# Substitutions in a nanobody against a Polycladomyces FeS cluster biogenesis protein

The target is an FeS cluster biogenesis domain-containing protein from Polycladomyces.

Target sequence: MLELTRSAACQLHALLQEQGLNPQEVYLRFTHSGVACGGRFGFQVETSPQKKDQVIEREGLRFLVGETDRLLFREAHIDFSPSLLRGGFHIRTRGGFFGDTSSRQLFG

Starting nanobody, numbered sequentially like the target: QVQLQESGGGLVQPGGSLRLSCAASGRTSNTISSSWFRQAPGKEREFVATALGYDGRTFYADSVQGRFTVSRDNAKNTVYLQMNSLKPEDTAVYYCAILVRVSGPRGRNYWGQGTQVTVSS

This is the structural model for those sequences.
Amino acid sequence: MLELTRSAACQLHALLQEQGLNPQEVYLRFTHSGVACGGRFGFQVETSPQKKDQVIEREGLRFLVGETDRLLFREAHIDFSPSLLRGGFHIRTRGGFFGDTSSRQLFG
Amino acid sequence: QVQLQESGGGLVQPGGSLRLSCAASGRTSNTISSSWFRQAPGKEREFVATALGYDGRTFYADSVQGRFTVSRDNAKNTVYLQMNSLKPEDTAVYYCAILVRVSGPRGRNYWGQGTQVTVSS
């Protein structure tokens, strides 16, 4: 199950608009980088799921979680918080991952 | 190919209302999304509201939720932003953006030149 706050959904739609991406034609694949149990998360923009992807739809957005990342992103909760110091997207998962990513780095 | 012209801005007292319009010249029959952004002096441009083309779903920034309404009149090729219960914090230049489908996952993004909204007593 994915929980996407209204603030995060709103900001994702704004980013798609700014990058000229049609939410009905793209999928957002969960990605991560970093060390230990934390780090950065993001999305790779894709046009179709792969065979073993978990497909999740929330708030007009379509997400993919790959087979090898399914436990890590289990029951993700994604929020967006504007702040001078810690602004950006924040994720927590049941798999123990948490991360922060700026809007500029989220897609890529 | 498509030009957007915002109108309806102006000076209004706190608690007042304004309706912004964004008239499109040219073909917009395959609109993916219609959005409003705003920028106050010295601040980064921020998202205000969007309306999706296919399902009509709308999204609003937390700061305007419940006070602003985005809508589209396809016959007039015009996007609206109804702004109620205006606050001084809403003072900004408001920009309209329309994403039009061309082919594949990307569309063509068009931006207006902006209209000033000033909320002051």

Every structure here is predicted, and every outcome rests on a computed interface score that no experiment has confirmed.

## Pro105Val

What does Pro105Val do in CDR3? It is predicted to destabilize the complex, so the parent stays. Valine keeps the backbone hydrogen bond to target Asn22 but packs against Glu25 and Val26 instead of Thr47. Binder Ser33, Ser35 and Phe37 also lose contacts with target Gln17. Proline's ring may hold the loop in a shape that suits the wider interface.

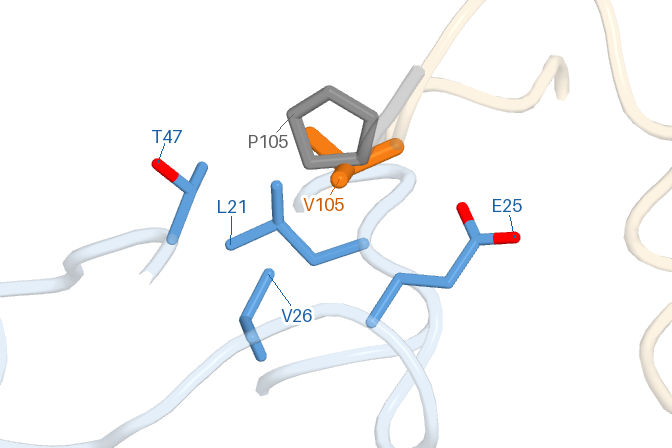
Pro105Val near target Leu21, Glu25, Val26 and Thr47, with the old side chain gray, the new one orange and target residues blue. Throughout, dashed lines are the polar contacts of just the one model drawn; a bond that most other predictions lack is treated as absent in the text.

## Tyr54Trp

How does Tyr54Trp fare in CDR2? This variant is a better predicted binder and becomes the parent. Tyrosine packs only against target Gln24, while tryptophan also reaches Pro23 and Gly60, probably because its larger ring spans both target loops. Binder Thr58 and Phe59 gain contacts with target Arg6 as well.

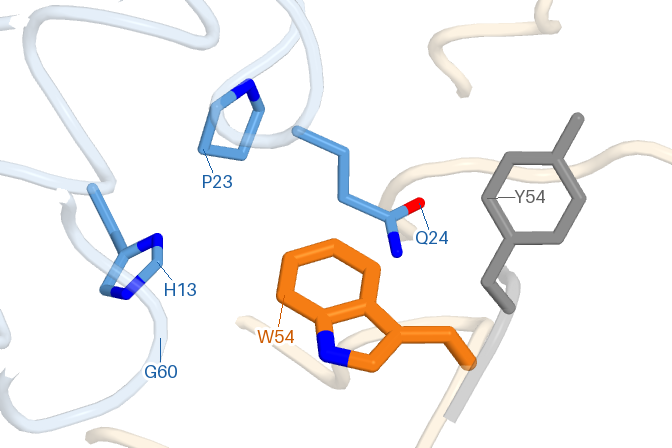
Tyr54Trp beside target Pro23, Gln24 and Gly60.

## Trp54Phe + Leu99Phe + Asn109Asp

What follows from Trp54Phe + Leu99Phe + Asn109Asp? Together they are predicted to diminish binding sharply, and no reliable pose emerges. In the parent, CDR3's Leu99 rests on target Gly20, and Asn109 hydrogen-bonds to Gln17's side chain and backbone. Aspartate lacks asparagine's donor group and phenylalanine shrinks the ring at 54, but neither can be singled out.

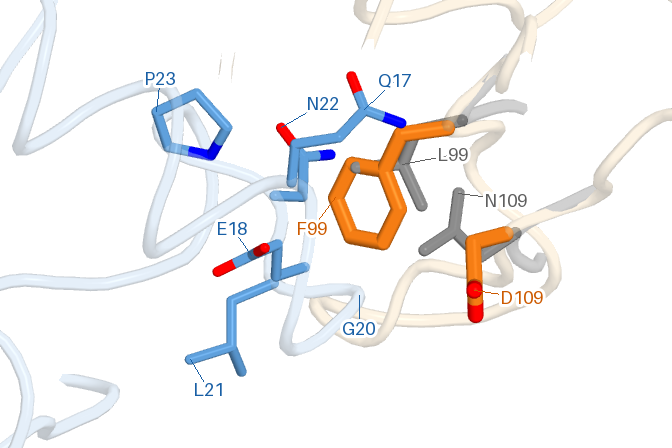
Leu99Phe and Asn109Asp laid onto the parent's pose near target Gln17, Gly20 and Leu21.

## Arg57Trp

And Arg57Trp alone, in CDR2? It is far inferior by the score, leaving the nanobody without a dependable placement. The parent's arginine packs against target Glu59 and forms a salt bridge with it. Tryptophan cannot pair with that charge, and its rigid bulk may fit poorly there.

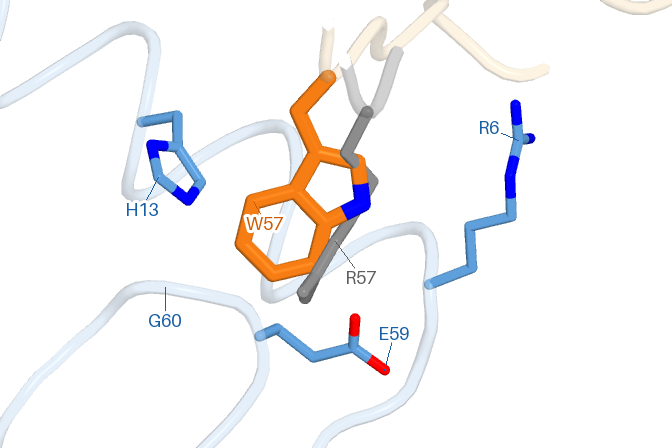
Arg57Trp near target Glu59 and Gly60.

## Thr50Tyr + Arg57Asn + Arg101Thr

Where does Thr50Tyr + Arg57Asn + Arg101Thr lead? It is expected to hurt greatly, and the pose becomes uncertain. The variant removes the arginines that form salt bridges with target Glu59 and Glu25, the latter from CDR3. It also puts a large ring where CDR2's Thr50 only grazes target His13 and Gln17. Lost charge pairing and crowding are both plausible causes.

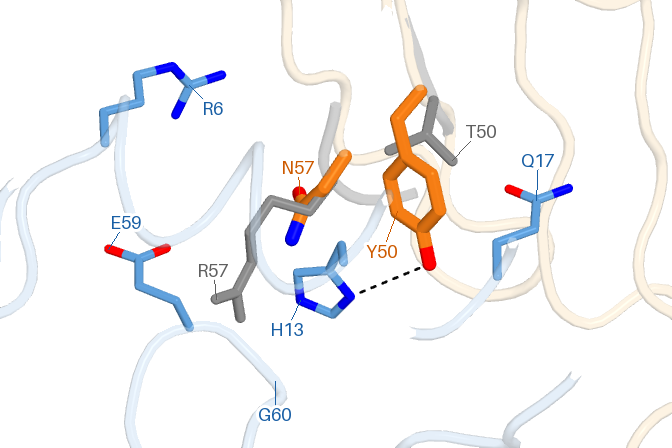
Thr50Tyr and Arg57Asn near target His13, Gln17 and Glu59.

## Leu52Phe + Phe59Tyr + Leu99Gly

What about Leu52Phe + Phe59Tyr + Leu99Gly? The result is a much poorer predicted binder with no trustworthy pose. In the parent's CDR2, Leu52 packs on target His13, and Phe59 on Arg6, Ala9, Cys10, His13 and Glu59. Both positions grow while CDR3 loses the side chain covering target Gly20, so the responsibility cannot be divided.

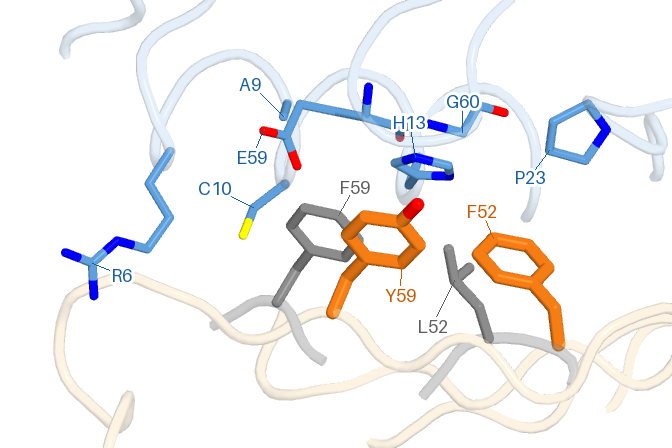
Phe59Tyr and Leu52Phe near target Ala9, Cys10, His13 and Glu59.

## Ser35Gln + Arg57Met + Ala97Phe

How does the complex respond to Ser35Gln + Arg57Met + Ala97Phe? The set is predicted to destabilize it severely, and no clear binding mode remains. CDR1's Ser35 hydrogen-bonds to target Gln17, which CDR3's Ala97 lightly touches, so enlarging both may crowd that glutamine. Methionine also gives up the salt bridge to target Glu59.

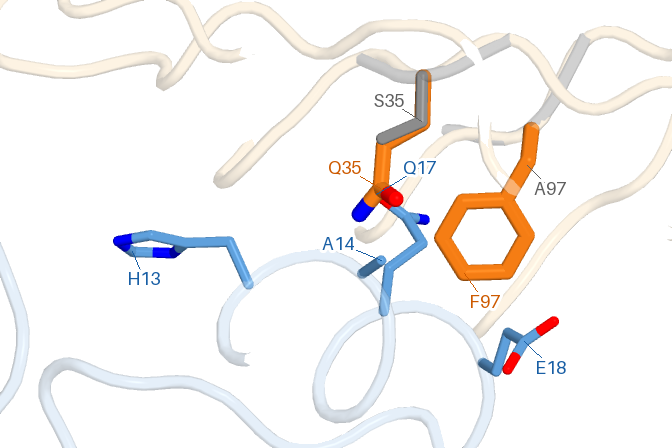
Ser35Gln and Ala97Phe laid onto the parent's pose near target Gln17 and Glu18.

## Ser29Asp + Phe59Tyr + Gly104Pro

What comes of Ser29Asp + Phe59Tyr + Gly104Pro? The trio is predicted to boost binding and is carried forward. Binder Tyr59 loses contact with target Arg6 but keeps the other packing and adds hydrogen bonds to Glu59's side chain and backbone, as its hydroxyl allows.

In CDR3, Pro104 packs against target Glu25, which glycine only brushed, and neighboring Pro105 gains Glu25 and Val26, perhaps because the loop stiffens. CDR1's position 29 has no steady contact before or after. The credit is shared, though Tyr59 is evidently tolerated in this company.

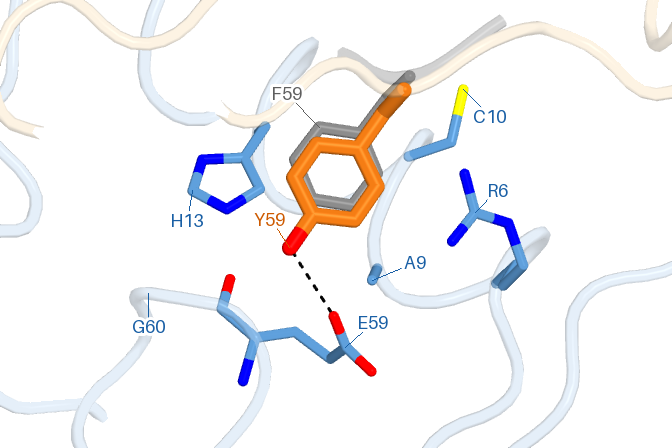
Phe59Tyr beside target Ala9, Cys10, His13 and Glu59.

## Trp54Tyr

What happens when Trp54Tyr restores the starting residue? The variant is far inferior by the score, and tryptophan stays. In this parent tryptophan packs on target Pro23 and Gln24, whereas tyrosine holds only Gln24. Binder Tyr59 also loses its hydrogen bond to target Glu59's side chain, suggesting that the large ring helps seat the rest of CDR2.

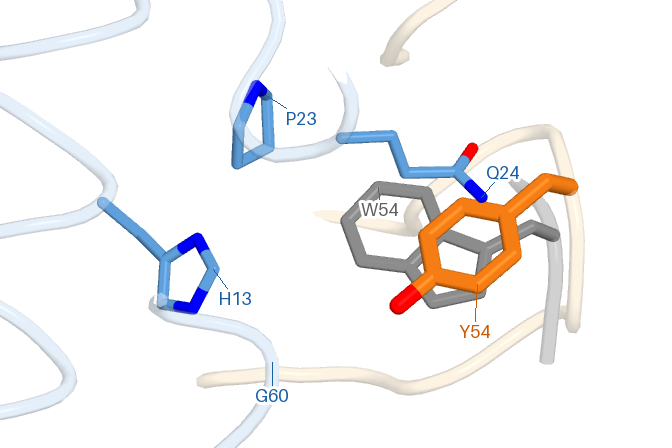
Trp54Tyr near target Pro23, Gln24 and Gly60.

## Thr50Val + Ala97Val + Leu99Phe

How does Thr50Val + Ala97Val + Leu99Phe compare? It is predicted to stabilize the complex and becomes the parent. Binder Phe99 keeps leucine's packing on target Gln17 and Gly20 and extends to Leu21, while both valines only skim Gln17. Position 97's backbone hydrogen bond to Gln17 disappears, as do Ser33's hydrogen bond and Asn109's packing there. Broader nonpolar contact may outweigh these losses, although no substitution is isolated.

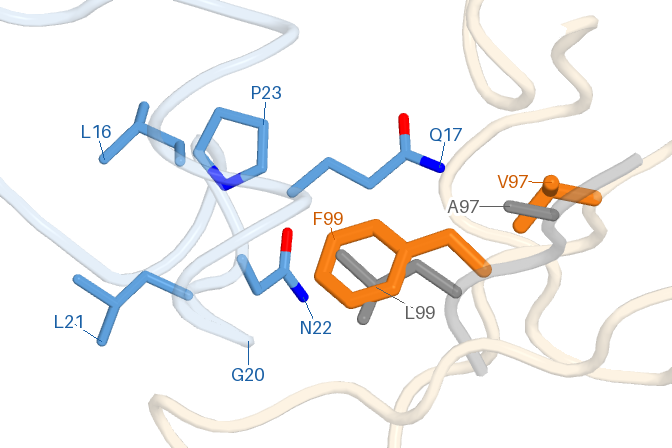
Leu99Phe and Ala97Val near target Gln17, Gly20 and Leu21.

## Trp54His

What is the effect of Trp54His? It is expected to hurt, and the parent is retained. Histidine keeps target Gln24 but loses Pro23 and Gly60, and binder Phe37 no longer packs on target Glu18. As with tyrosine, a single ring seems too small to span this site.

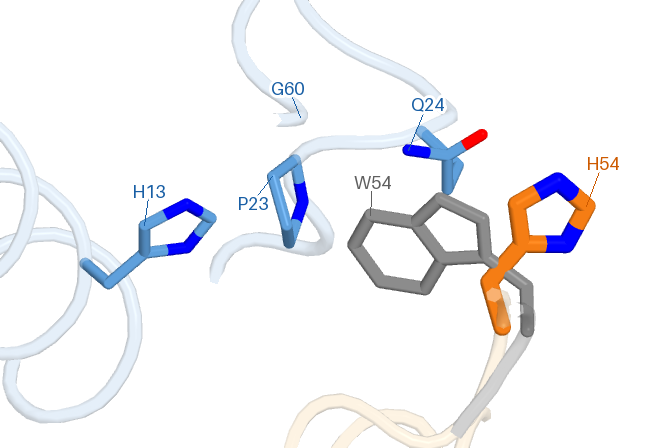
Trp54His near target Pro23, Gln24 and Gly60.

## Ser33Trp + Ser35Lys + Phe99Arg

What does Ser33Trp + Ser35Lys + Phe99Arg bring? Predicted binding falls steeply, with no credible pose. All three binder positions meet target Gln17 in the parent: Ser33 lightly, Ser35 by a hydrogen bond and Phe99 by packing. Added bulk and positive charge probably suit this close-fitting region badly.

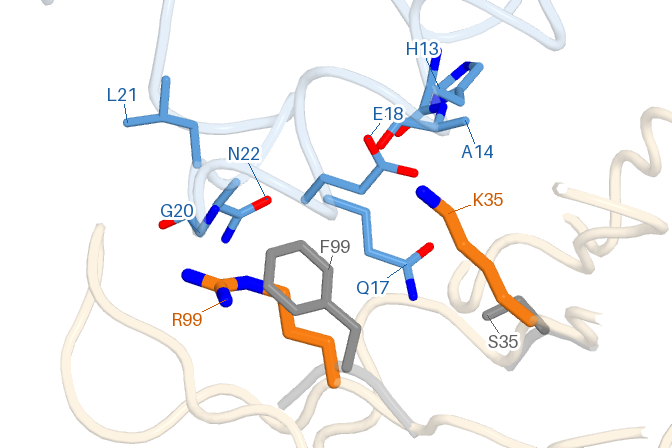
Phe99Arg and Ser35Lys laid onto the parent's pose near target Gln17, Glu18 and Gly20.

## Tyr59Phe + Phe99Leu + Arg101Pro

And if Tyr59Phe + Phe99Leu + Arg101Pro is applied? The variant is a poorer predicted binder and is set aside. Binder Phe59 regains target Arg6 but loses the hydrogen bonds to Glu59. Leu99 no longer reaches target Leu21, Pro101 abandons the Glu25 salt bridge, and Ile32 loses Pro23. Binder Ser33 and Asn109 recover contacts with target Gln17, apparently too little to compensate.

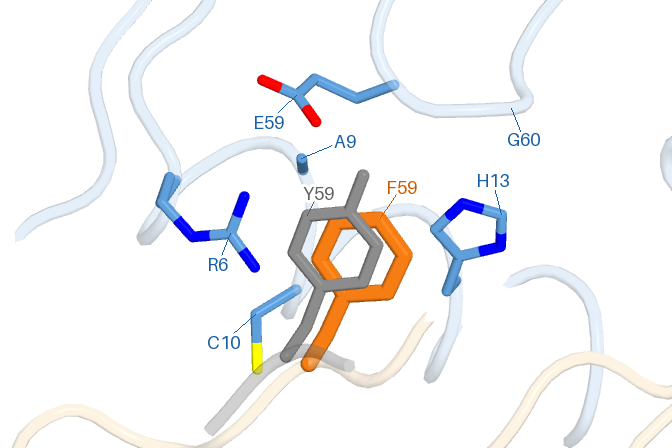
Tyr59Phe near target Arg6, Cys10, His13 and Glu59.

## Tyr59Gly + Phe99Asn + Gly107Tyr

How does Tyr59Gly + Phe99Asn + Gly107Tyr turn out? It is predicted to diminish binding greatly, and the docking is unresolved. The variant strips away the rings that cover target Ala9, Cys10 and His13 on one side and Gly20 and Leu21 on the other. It also adds bulk at CDR3's Gly107, whose backbone hydrogen-bonds to that of target Gly20. Any of these could matter.

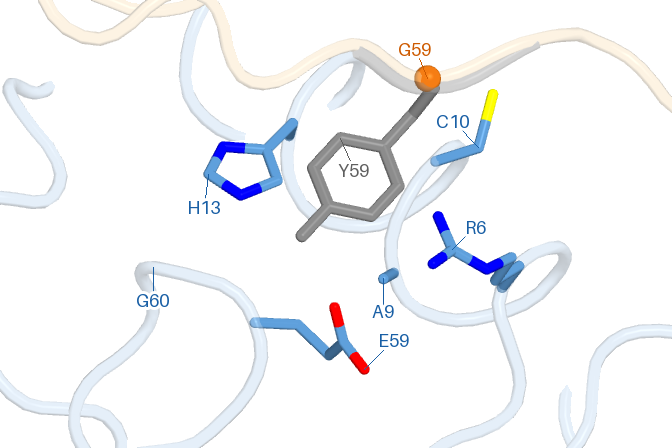
Tyr59Gly laid onto the parent's pose near target Ala9, Cys10, His13 and Glu59.

## Ser35Tyr + Phe99Trp + Gly107Tyr

What of the aromatic set Ser35Tyr + Phe99Trp + Gly107Tyr? It is much inferior by the score and yields no convincing pose. Each substitution enlarges a binder residue that already touches target Gln17 or Gly20. Overfilling is a reasonable inference, though tryptophan at 99 cannot be judged separately.

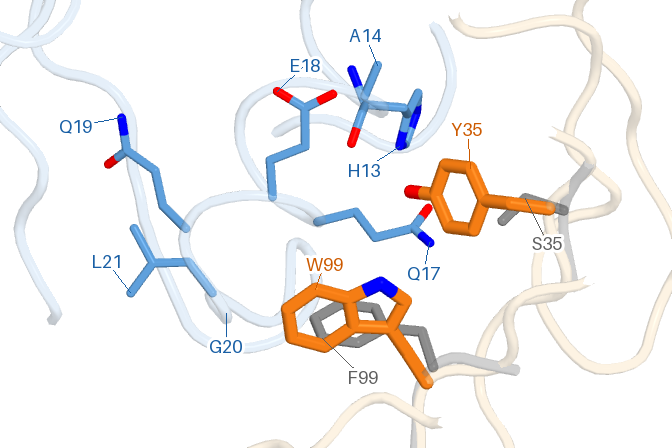
Phe99Trp and Ser35Tyr laid onto the parent's pose near target Gln17, Gly20 and Leu21.

## Ser33Lys + Tyr59Arg + Gly107Asp

What do the charges of Ser33Lys + Tyr59Arg + Gly107Asp do? They are expected to hurt badly, leaving the placement in doubt. Arginine might pair with target Glu59, but it replaces a ring packed against the target helix. Lysine and aspartate arrive where small binder residues lie beside target Gln17 and Gly20, and may be hard to accommodate.

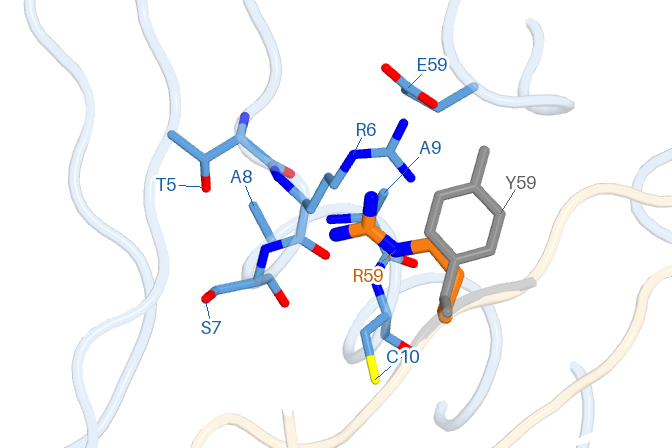
Tyr59Arg laid onto the parent's pose near target Arg6, Ala9, Cys10 and Glu59.

## Phe99Ile

What does Phe99Ile do by itself? It is predicted to destabilize the complex strongly, with no reliable pose. The ring that packs on target Gln17, Gly20 and Leu21 is gone. Since leucine supports a pose here, lost area is unlikely to be the whole reason. Isoleucine's branching next to the backbone may fit poorly.

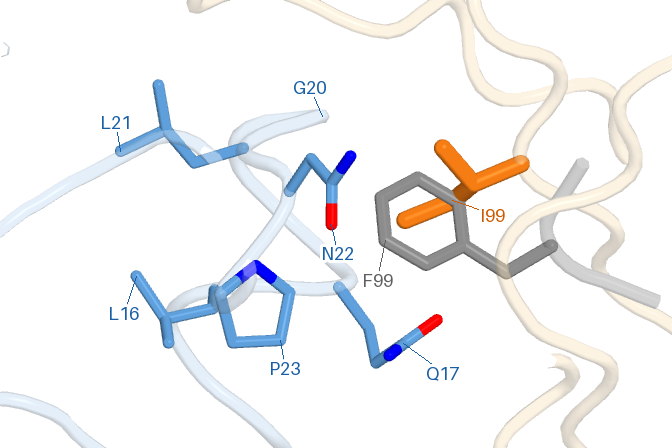
Phe99Ile near target Gln17, Gly20 and Leu21.

## Trp54Tyr + Arg57Ala + Pro105Gly

Where does Trp54Tyr + Arg57Ala + Pro105Gly stand? It is inferior by the score, so the parent stays. Binder Tyr54 loses target Pro23 and Gly60, and Ala57 loses Glu59. Gly105 keeps the backbone bond to target Asn22 and adds one to Glu25, but gives up packing on Glu25, Val26 and Thr47. Binder Pro104 loses Glu25 too.

A pose survives, so Arg57 is not indispensable for docking. The contacts do not explain why this drop is milder than for Trp54Tyr alone on an earlier parent.

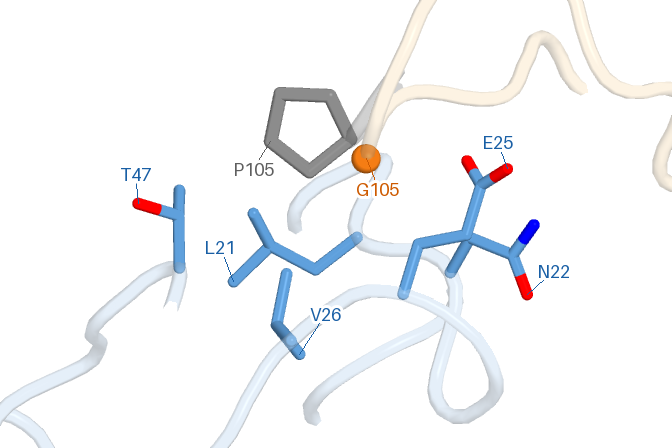
Pro105Gly near target Asn22, Glu25, Val26 and Thr47.

## Trp54Asn + Arg101Tyr + Gly107Gln

What results from Trp54Asn + Arg101Tyr + Gly107Gln? This is a far poorer predicted binder, without a settled pose, and it is dropped. It removes the ring on target Pro23 and Gln24 and the charge paired with Glu25, and adds a side chain near Gly20. These changes all bear on one target loop and may compound one another.

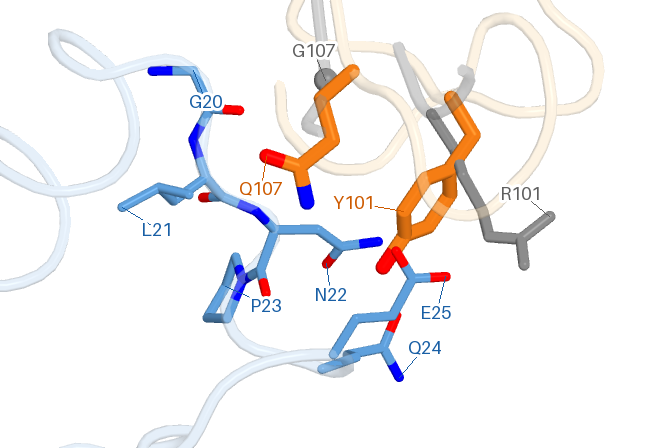
Gly107Gln and Arg101Tyr laid onto the parent's pose near target Gly20, Gln24 and Glu25.

## The final design and what the target asks of a binder

The best design carries Ser29Asp + Thr50Val + Tyr54Trp + Phe59Tyr + Ala97Val + Leu99Phe + Gly104Pro. It is far superior to the start by the score, and its interface is predicted with confidence.

Final sequence: QVQLQESGGGLVQPGGSLRLSCAASGRTDNTISSSWFRQAPGKEREFVAVALGWDGRTYYADSVQGRFTVSRDNAKNTVYLQMNSLKPEDTAVYYCVIFVRVSPPRGRNYWGQGTQVTVSS

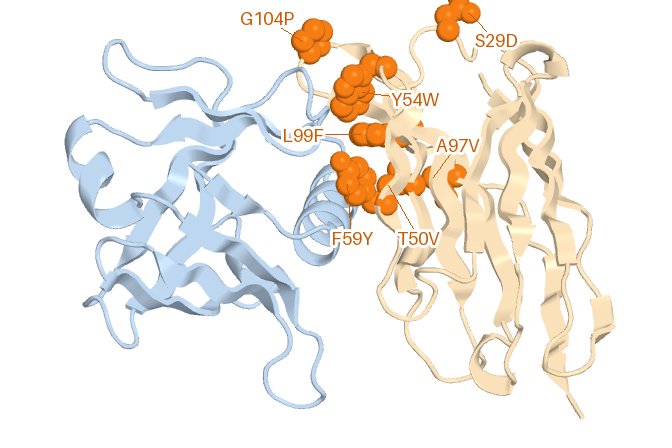
The final complex, with the target pale blue, the binder pale orange and side chains that differ from the start as orange spheres.

The predictions favor aromatic side chains at three binder positions. Trp54 spans target Pro23, Gln24 and Gly60, and Phe99 covers Gln17, Gly20 and Leu21, both supported by single substitutions. Tyr59 lies on the target helix and hydrogen-bonds to Glu59, though its evidence comes only from combinations.

Around them, the predictions favor keeping binder Ser35 and Asn109 as polar partners for target Gln17, and Arg57 and Arg101 facing target Glu59 and Glu25. In CDR3, prolines at 104 and 105 pack on target Glu25, while the backbones of Pro105 and Gly107 bond to target Asn22 and Gly20. Framework Phe37 and Phe47 add packing along the target helix.

The clearest things to avoid are smaller rings at binder position 54, tryptophan at 57, isoleucine at 99 and valine at 105. Bulky or charged residues at 33, 35 and 107 also appear disfavored, though they are only ever tried alongside other substitutions.